# Supplementary Note: Sequence changes in a nanobody against a cytidine deaminase family protein from Actinomycetes

Target, a cytidine deaminase family protein from Actinomycetes (possibly one domain of it): MANAWPLPNVPADELDRELMEEATTLLLSRRRAGFHSVAAVALASSGRRYASLDVRSRKNSVCAEPGAIAAAHSVGDYDIRRIAAVVLVGPDGRTGLISPCGSCRELINYQSPDCEILFDVGGRMARIKSRDLFPFGDIAGQPEISGPPRA

Starting binder, a nanobody of 124 residues: QVQLVESGGGLVQAGGSLTLSCVASGRTDDIIISGWFRQAPGKEREFVAAIFRSSGRTNYADSVKGRFTISRDDAKNTVYLQMNSLKPEETAVYYCAAVLMSLSSRLLFFQIYWGQGTQVTVSS

Co-folded model of the target and the binder:
């Protein structure tokens, strides 16, 4: 793991712990060995929560975060405020927080650049905005750009 | 280490009720999720219910919603499962589970621990 980079972040709150607990419960209650190793929960601005497991395949695995976002969008919840994800870390049922991969960071940032993602920062839970995890990315409804907007 | 000890299992007629208890000892302050799973002969262990330490919110398998209730007594480090309107297909060994948070090598880990299980038999 990288050292704690001085990225803007805020300490986790009770809601973040709930999202982590929900992701953990989904993973441990519904995973099938060989098919699933990650669960994610997305909180929409409506206050509703959407959850998904990852789906493994030989060449085109689907991450859990896109699944949760797709579920939200499918019922009209487009603005994703927070995401937490948990991964199996070993064969003994141990799990931990996991940050989104590069493609998930692009997806989250494109749809909801102010979405806050739950991270393990040196043994502490913290939230980091999606735009800080995928700088200079395109945002839905904006012209394609190579850098952030200027004030 | 945490130890989880279930009690309250037994034989009950279909439509009846039963309360399971799980007493935790050891690292009980590190528990973040408590719950119940069950395993019928020849089947995989399946989730029944969970209760979250942080909020007290509960989560249930669809097959038991409205009939089962999970609760906690923090003073006794005990988790309960109230099972009402029991069906013969709910005959299984019921396992108490707890997920504990720990810090290792500057990372957070969440480890599930299991009780020994208690038999519930629902006769028709």
């Amino acid at each position: 793991m990288a050292n704690a980079w001085p990225l803007p972040n805020v300490p986790a709150d009770e809601l973040d712990r709930e999202l982590m607990e929900e992701a953990t419960t989904l993973l441990l209650s519904r995973r099938r060995a060989g098919f699933h190793s990650v669960a994610a929960v997305a909180l929409a601005s409506s206050g509703r929560r959407y959850a998904s497991l990852d789906v493994r395949s030989r060449k085109n695995s689907v991450c859990a975060e896109p699944g949760a976002i797709a579920a939200a969008h499918s019922v009209g919840d487009y603005d994703i405020r927070r995401i937490a994800a948990v991964v199996l870390v070993g064969p003994d049922g141990r799990t931990g927080l996991i940050s989104p991969c590069g493609s998930c960071r692009e997806l989250i940032n494109y749809q909801s650049p102010d979405c806050e993602i739950l991270f393990d920062v040196g043994g502490r839970m913290a939230r980091i905005k999606s735009r800080d995890l995928f700088p200079f990315g395109d945002i839905a409804g904006q012209p394609e750009i190579s850098g952030p907007p200027r004030a | 280490q945490v130890q989880l000890v279930e009690s309250g299992g037994g034989l009950v007629q279909a439509g009846g009720s039963l309360t399971l208890s799980c007493v935790a000892s050891g690292r009980t302050d590190d528990i973040i999720i408590s719950g119940w799973f069950r395993q019928a002969p020849g089947k995989e262990r399946e989730f029944v219910a969970a209760i979250f330490r942080s909020s007290g919110r509960t989560n249930y398998a669809d097959s038991v919603k409205g009939r089962f209730t999970i609760s906690r007594d923090d003073a006794k480090n005990t988790v309960y499962l109230q099972m009402n309107s029991l069906k013969p297909e709910e005959t299984a060994v019921y396992y108490c589970a707890a997920v504990l948070m720990s810090l290792s090598s500057r990372l957070l880990f969440f480890q599930i621990y299991w009780g020994q299980g208690t038999q519930v038999t629902v006769s028709s």

Residues are numbered sequentially along each chain as shown. All structures and all outcomes described here are computed; none has been measured at the bench.

The site on the target combines helical residues (E14 to E22, then T24, T25, L28 and S29), strand residues (V89, R94 to L97, D120 and M125) and the loop residues D92, G93, G122 and G123. Its helical side is rich in acid, with E14, E18, E21 and E22, although R17 lies among them. R94 adds a second positive charge near the strands.

The starting binder meets the helices mainly through CDR1, CDR2 and two framework phenylalanines. I32 rests on M20, I33 on E21 and T24, and F37 and F47 on S29, with F47 also reaching T25. In CDR2, F52 covers E21, E22 and T25, S54 hydrogen-bonds to E21, and R57 forms a salt bridge with E22. CDR3 covers the strands and loops: L108 sits over D120, G123 and M125, F109 over V89 and R94, and F110 over M20 and T95 to L97, while I112 touches L28 and G93. The working design is, at first, this starting binder.

## 1. F52K and L108F

Introducing F52K (CDR2) and L108F (CDR3) into the binder is predicted to lower its affinity for the target, by a large margin. In the working design, F52 lies against E21, E22 and T25, while L108 contacts D120, G123 and M125 and its backbone hydrogen-bonds to D120. The model does not place the variant reliably, so no new contacts can be read. Lysine gives up the aromatic surface of F52 and phenylalanine is bulkier than leucine, but the pair does not show which substitution matters more. The working design is unchanged.

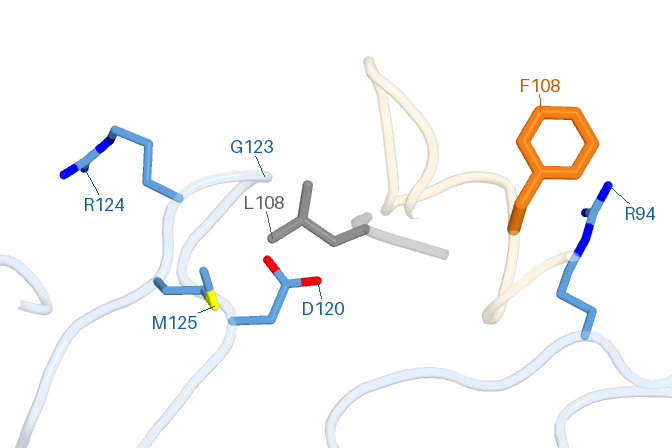
Close-up of L108F, with the variant laid onto the earlier design's pose: old side chain gray, new one orange, and target residues R94, D120, G123, R124 and M125 blue. Each close-up shows one of several predicted models, with close polar atoms joined by dashes; the discussion ignores those that don't recur across predictions.

## 2. F110Y

Taken alone, the F110Y variant may well bind the target much less tightly than the working design, according to the prediction. F110, in CDR3, rests against M20, T95, G96 and L97, and its backbone hydrogen-bonds to T95. The variant has no dependable modelled position, so the fate of these contacts is unknown. Tyrosine differs from phenylalanine only by a hydroxyl group, and a plausible inference is that this added polar group is poorly accommodated here. F110 stays.

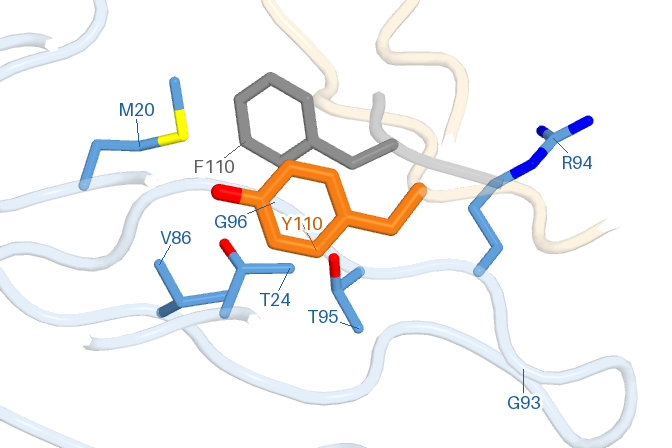
Close-up of F110Y, with the variant laid onto the earlier design's pose, showing target residues M20, T24, V86, G93, R94, T95 and G96.

## 3. S54G and V99T

Against the working design, S54G (CDR2) with V99T (CDR3) is predicted to leave the binder a much poorer one. S54 starts with a hydrogen bond to E21, and V99 makes only light contact with T24 and L28. In the variant the whole binder is modelled in a different pose: G54 lies loosely near R131 and F134 to G137, while T99 hydrogen-bonds to W5 and rests against it. Glycine has no side chain with which to keep the bond to E21, which may contribute, but the two substitutions cannot be separated. Neither is carried forward.

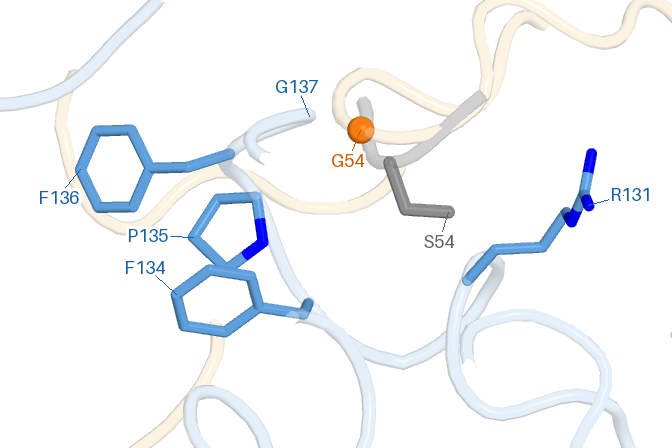
Close-up of S54G, with the old binder laid onto the new pose, showing target residues R131, F134, P135, F136 and G137.

## 4. L103H

Binding to the target after L103H is predicted to be reduced, tentatively. L103 is a CDR3 residue that sits against G123 in the working design. H103 remains near the same glycine but touches it only lightly. Histidine is more polar than leucine, so a weaker nonpolar contact is a reasonable inference for the loss. L103 is retained.

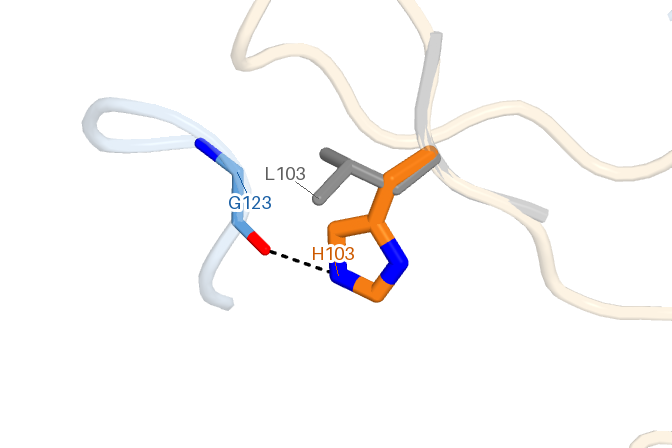
Close-up of L103H, showing target residue G123.

## 5. V99A

The predicted outcome of V99A for engagement of the target is a large loss. V99, in CDR3, has only slight contact with T24 and L28 before the change. Afterwards the model offers no trustworthy placement. Alanine is smaller and fills less space, yet such slight contacts do not by themselves explain so large an effect. The working design keeps V99.

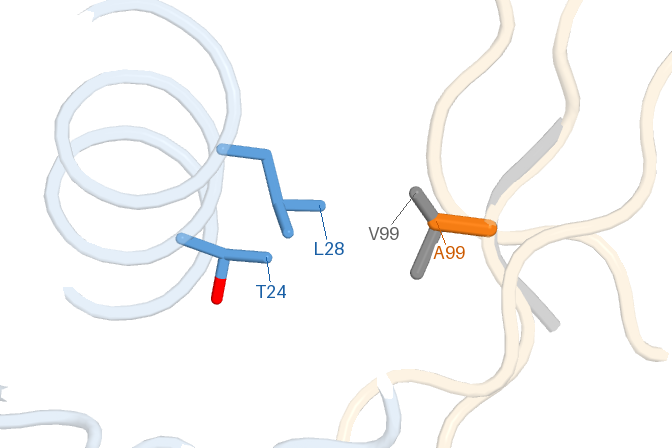
Close-up of V99A, with the variant laid onto the earlier design's pose, showing target residues T24 and L28.

## 6. L108M and F109Y

If L108M and F109Y are engineered into this binder together, the target is expected to find it a much looser partner. The two CDR3 neighbours divide the work: L108 covers D120, G123 and M125, and F109 covers V89 and R94. Neither replacement has a reliable modelled position. Methionine is more flexible than leucine and tyrosine more polar than phenylalanine; either change could disturb the fit, and the pair does not say which does. Both original residues remain.

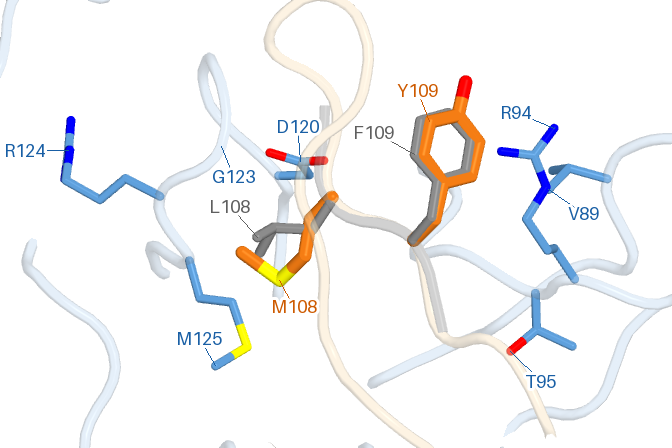
Close-up of L108M and F109Y, showing target residues V89, R94, T95, D120, G123, R124 and M125.

## 7. L108I and I112V

Introducing L108I and I112V, both in CDR3, is predicted to lower the binder's affinity for the target. I108 keeps the backbone hydrogen bond to D120 and the contacts with G123 and M125, and even adds R124. V112 still meets L28 but no longer G93, as might be expected of a smaller side chain. Elsewhere, F110 loses one of its backbone hydrogen bonds to T95, and the Q111 side chain loses its bond to the backbone of D92. These losses may account for the result, though not for which substitution causes it. The working design stands.

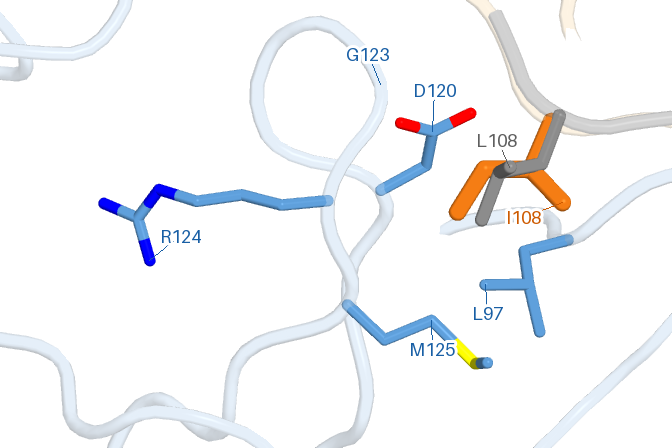
Close-up of L108I, showing target residues L97, D120, G123, R124 and M125.

## 8. L107R and I112L

Taken together, L107R and I112L in CDR3 may well bind the target more tightly than the working design, according to the prediction. L107 initially lies loosely near D120 and G123. R107 keeps that light contact and extends it to V87, V89 and L97. L112 rests on L28 and G93 just as I112 did. One possible contribution is the attraction between the positive arginine and the negative D120, but the contacts do not settle how the gain is shared. Both substitutions enter the working design.

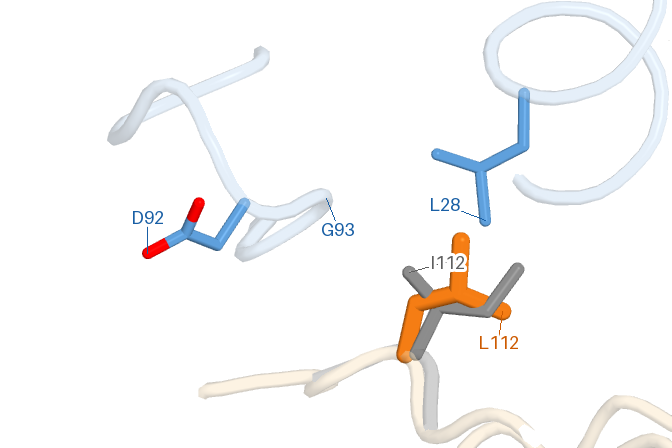
Close-up of I112L, showing target residues L28, D92 and G93.

## 9. R53K

Against the working design, R53K is predicted to leave the binder essentially unchanged. R53 is a CDR2 residue at the edge of the contact, only lightly touching E21, and K53 does the same. Both side chains are positively charged, which plausibly explains why the exchange matters so little beside an acidic residue. With no predicted advantage, K53 is not adopted.

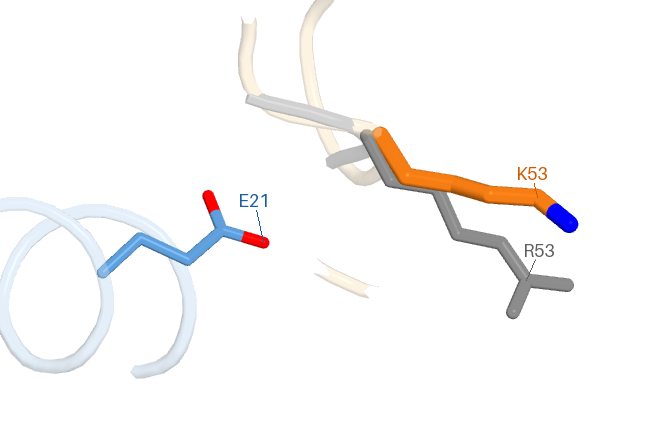
Close-up of R53K, showing target residue E21.

## 10. I32W and R57F

Binding to the target after I32W (CDR1) and R57F (CDR2) is predicted to be strongly reduced, tentatively. I32 rests on M20, while R57 forms a salt bridge with E22 and also lies near the like-charged R49 of the target. The variant is not confidently placed. Tryptophan is much larger than isoleucine, and phenylalanine cannot form the salt bridge; either could be responsible. I32 and R57 stay.

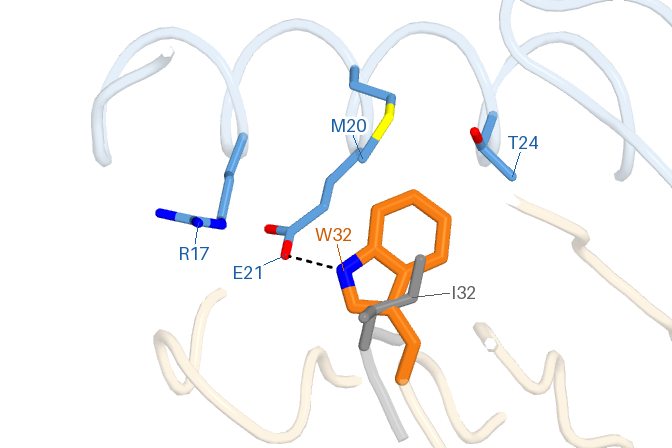
Close-up of I32W, showing target residues R17, M20, E21 and T24.

## 11. L108T

The predicted outcome of L108T for engagement of the target is a large loss. In the current working design, L108 in CDR3 covers D120, G123, R124 and M125, with its backbone hydrogen-bonded to D120. The model gives T108 no dependable position. Threonine is smaller and more polar than leucine, so lost nonpolar contact is a likely reason. This time the substitution stands alone, and L108 is kept.

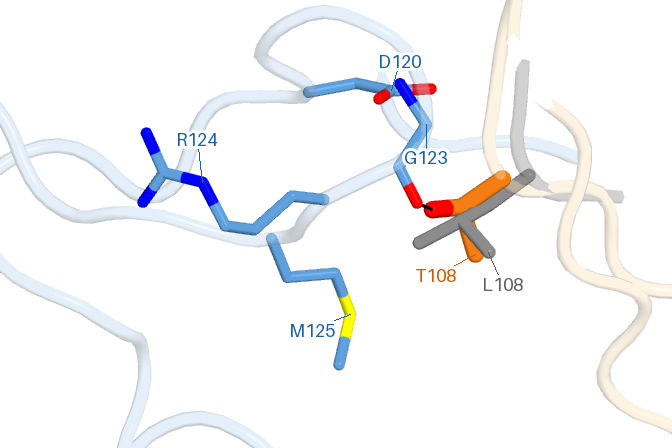
Close-up of L108T, showing target residues D120, G123, R124 and M125.

## 12. M101E

If M101E is engineered into this binder, the target is expected to find it a tighter partner. M101, in CDR3, has only a slight contact with M125. E101 instead forms a salt bridge with R17, the positive residue within the acidic helical face, and F110 now also rests against M125. The new pairing of opposite charges is the simplest inference for the gain. E101 joins the working design.

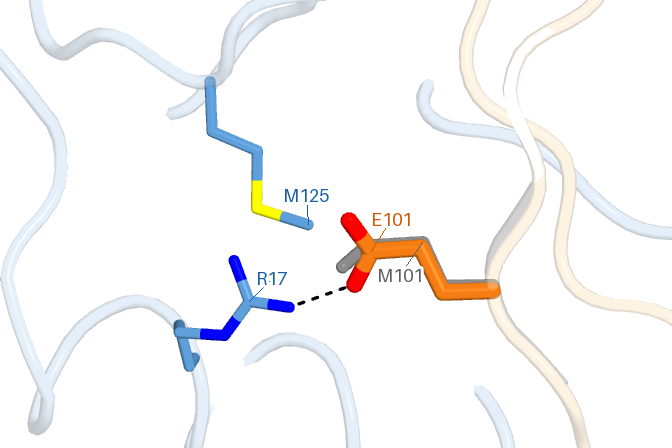
Close-up of M101E, showing target residues R17 and M125.

## 13. E101Q

Introducing E101Q into the binder is predicted to lower its affinity for the target. E101 is the CDR3 residue that now bridges to R17. Q101 has a similar size but no charge; it loses the bridge and lies loosely near M125. Because this substitution is made alone, it supports the inference that the negative charge at 101 is useful. The working design retains E101.

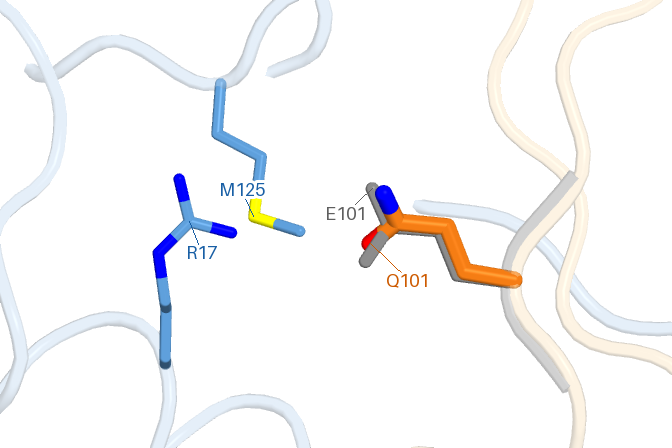
Close-up of E101Q, showing target residues R17 and M125.

## 14. F52Y and S55D

Taken together, F52Y and S55D in CDR2 may well bind the target much less tightly than the working design, according to the prediction. Y52 keeps the contacts of F52 with E21, E22 and T25 and adds a hydrogen bond to T25. S55 previously rested on E18; D55 brings a negative charge close to E18 and E21, and this repulsion is a plausible cause. R57 moves its salt bridge to E21, and R107 gains a hydrogen bond to the backbone of L97. Against these gains, F110 loses M125, and L112 loses G93 together with a backbone hydrogen bond there. Neither substitution is kept.

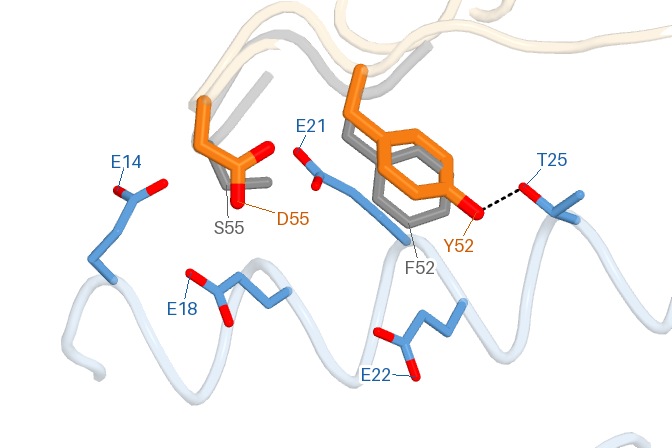
Close-up of F52Y and S55D, showing target residues E14, E18, E21, E22 and T25.

## 15. R57S and F109Y

Against the working design, R57S (CDR2) with F109Y (CDR3) is predicted to leave the binder a much poorer one. R57 holds its salt bridge with E22 near the like-charged R49, and F109 lies over V89 and R94. The variant cannot be placed with confidence. Serine gives up the charge, and tyrosine adds a polar group to an aromatic contact, but the pair leaves the cause open. The working design is unchanged.

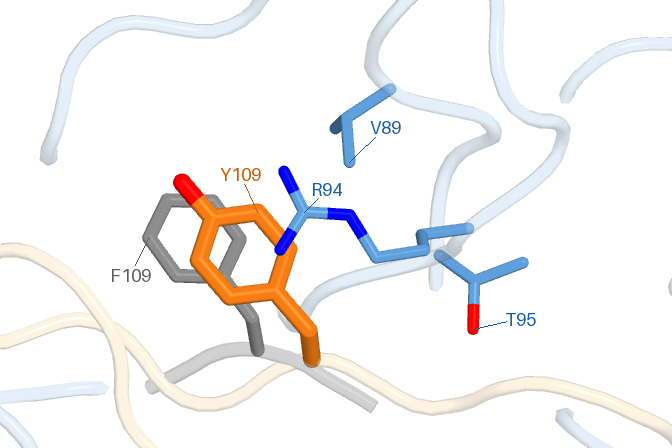
Close-up of F109Y, showing target residues V89, R94 and T95.

## 16. R57S and S102E

Binding to the target after R57S (CDR2) and S102E (CDR3) is predicted to be improved, tentatively. S57 exchanges the salt bridge with E22 for a hydrogen bond to E18, and leaves no positive charge beside R49. S102 has no steady contact beforehand, whereas E102 forms a salt bridge with R94. S54 now rests on R17 and E18, while S55 loses its contact with E18 and L108 its contact with D120. The new salt bridge is a plausible source of the gain, though the two substitutions are not tested apart. Both are carried forward.

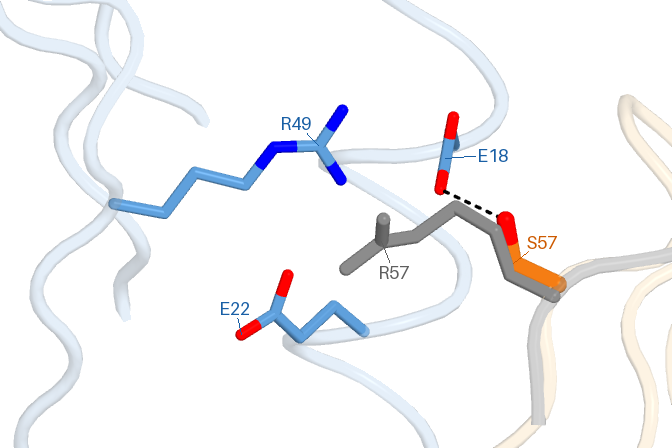
Close-up of R57S, showing target residues E18, E22 and R49.

## 17. V99H

The predicted outcome of V99H for engagement of the target is a large loss. V99 in CDR3 still makes only light contact with T24 and L28. H99 appears to gain more: its side chain hydrogen-bonds to the backbone of G93 and it rests on T95. However, F37 loses S29, and S54 loses R17 and E18, while S55 regains E18. The larger, more polar histidine may disturb the surrounding fit, although the contacts do not fully explain the size of the loss. V99 remains.

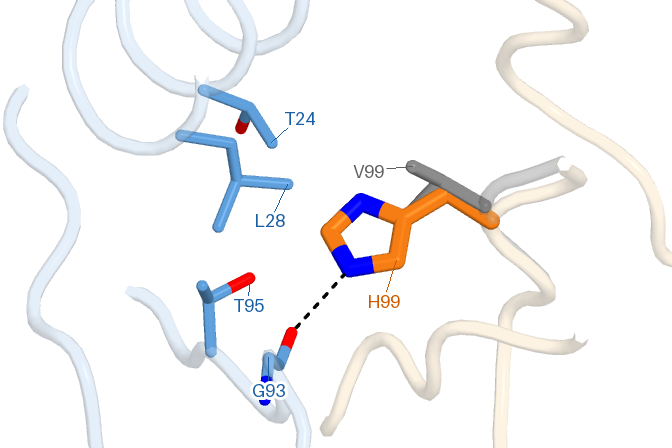
Close-up of V99H, showing target residues T24, L28, G93 and T95.

## The final design and what the target favors

The best design overall is the one reached with R57S and S102E. It differs from the starting binder by R57S, M101E, S102E, L107R and I112L, and is predicted to bind far better than that binder.

Final binder: QVQLVESGGGLVQAGGSLTLSCVASGRTDDIIISGWFRQAPGKEREFVAAIFRSSGSTNYADSVKGRFTISRDDAKNTVYLQMNSLKPEETAVYYCAAVLEELSSRRLFFQLYWGQGTQVTVSS

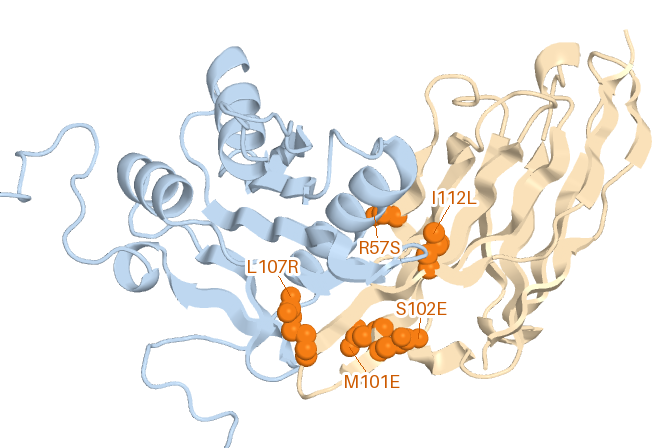
The whole final complex, with the target pale blue, the binder pale orange, and the side chains that differ from the start shown as orange spheres.

The predictions favor a nonpolar CDR3 centred on L108, F109 and F110. At 108, leucine is preferred over every alternative tried; threonine fails alone, while phenylalanine, methionine and isoleucine fail only in company. F110 should stay phenylalanine, since a single added hydroxyl is costly. Tyrosine at 109 does badly twice, but always beside another change, so that warning is weaker. L103 suits G123 better than histidine does, and position 112 accepts leucine against L28 and G93.

V99 deserves caution despite its slight contacts: alanine and histidine each fail alone, and threonine fails alongside S54G. A residue can matter more than its visible contacts suggest.

Charge should be matched locally. Glutamate at 101 facing R17 is the best-supported case, because removing only its charge reverses the benefit. Glutamate at 102 facing R94 looks favorable, but arrives with R57S. Arginine at 107 arrives with I112L and, in the final design, hydrogen-bonds to the backbone of L97.

Near E14, E18, E21 and E22, the predictions favor small polar residues such as S54, S55 and S57, which hydrogen-bond to these glutamates in the final design, and give reason to avoid further negative charge, as S55D suggests. Arginine and lysine are interchangeable at 53. F52 and I32 are best left as nonpolar contacts, with the reservation that their replacements were tried only in pairs.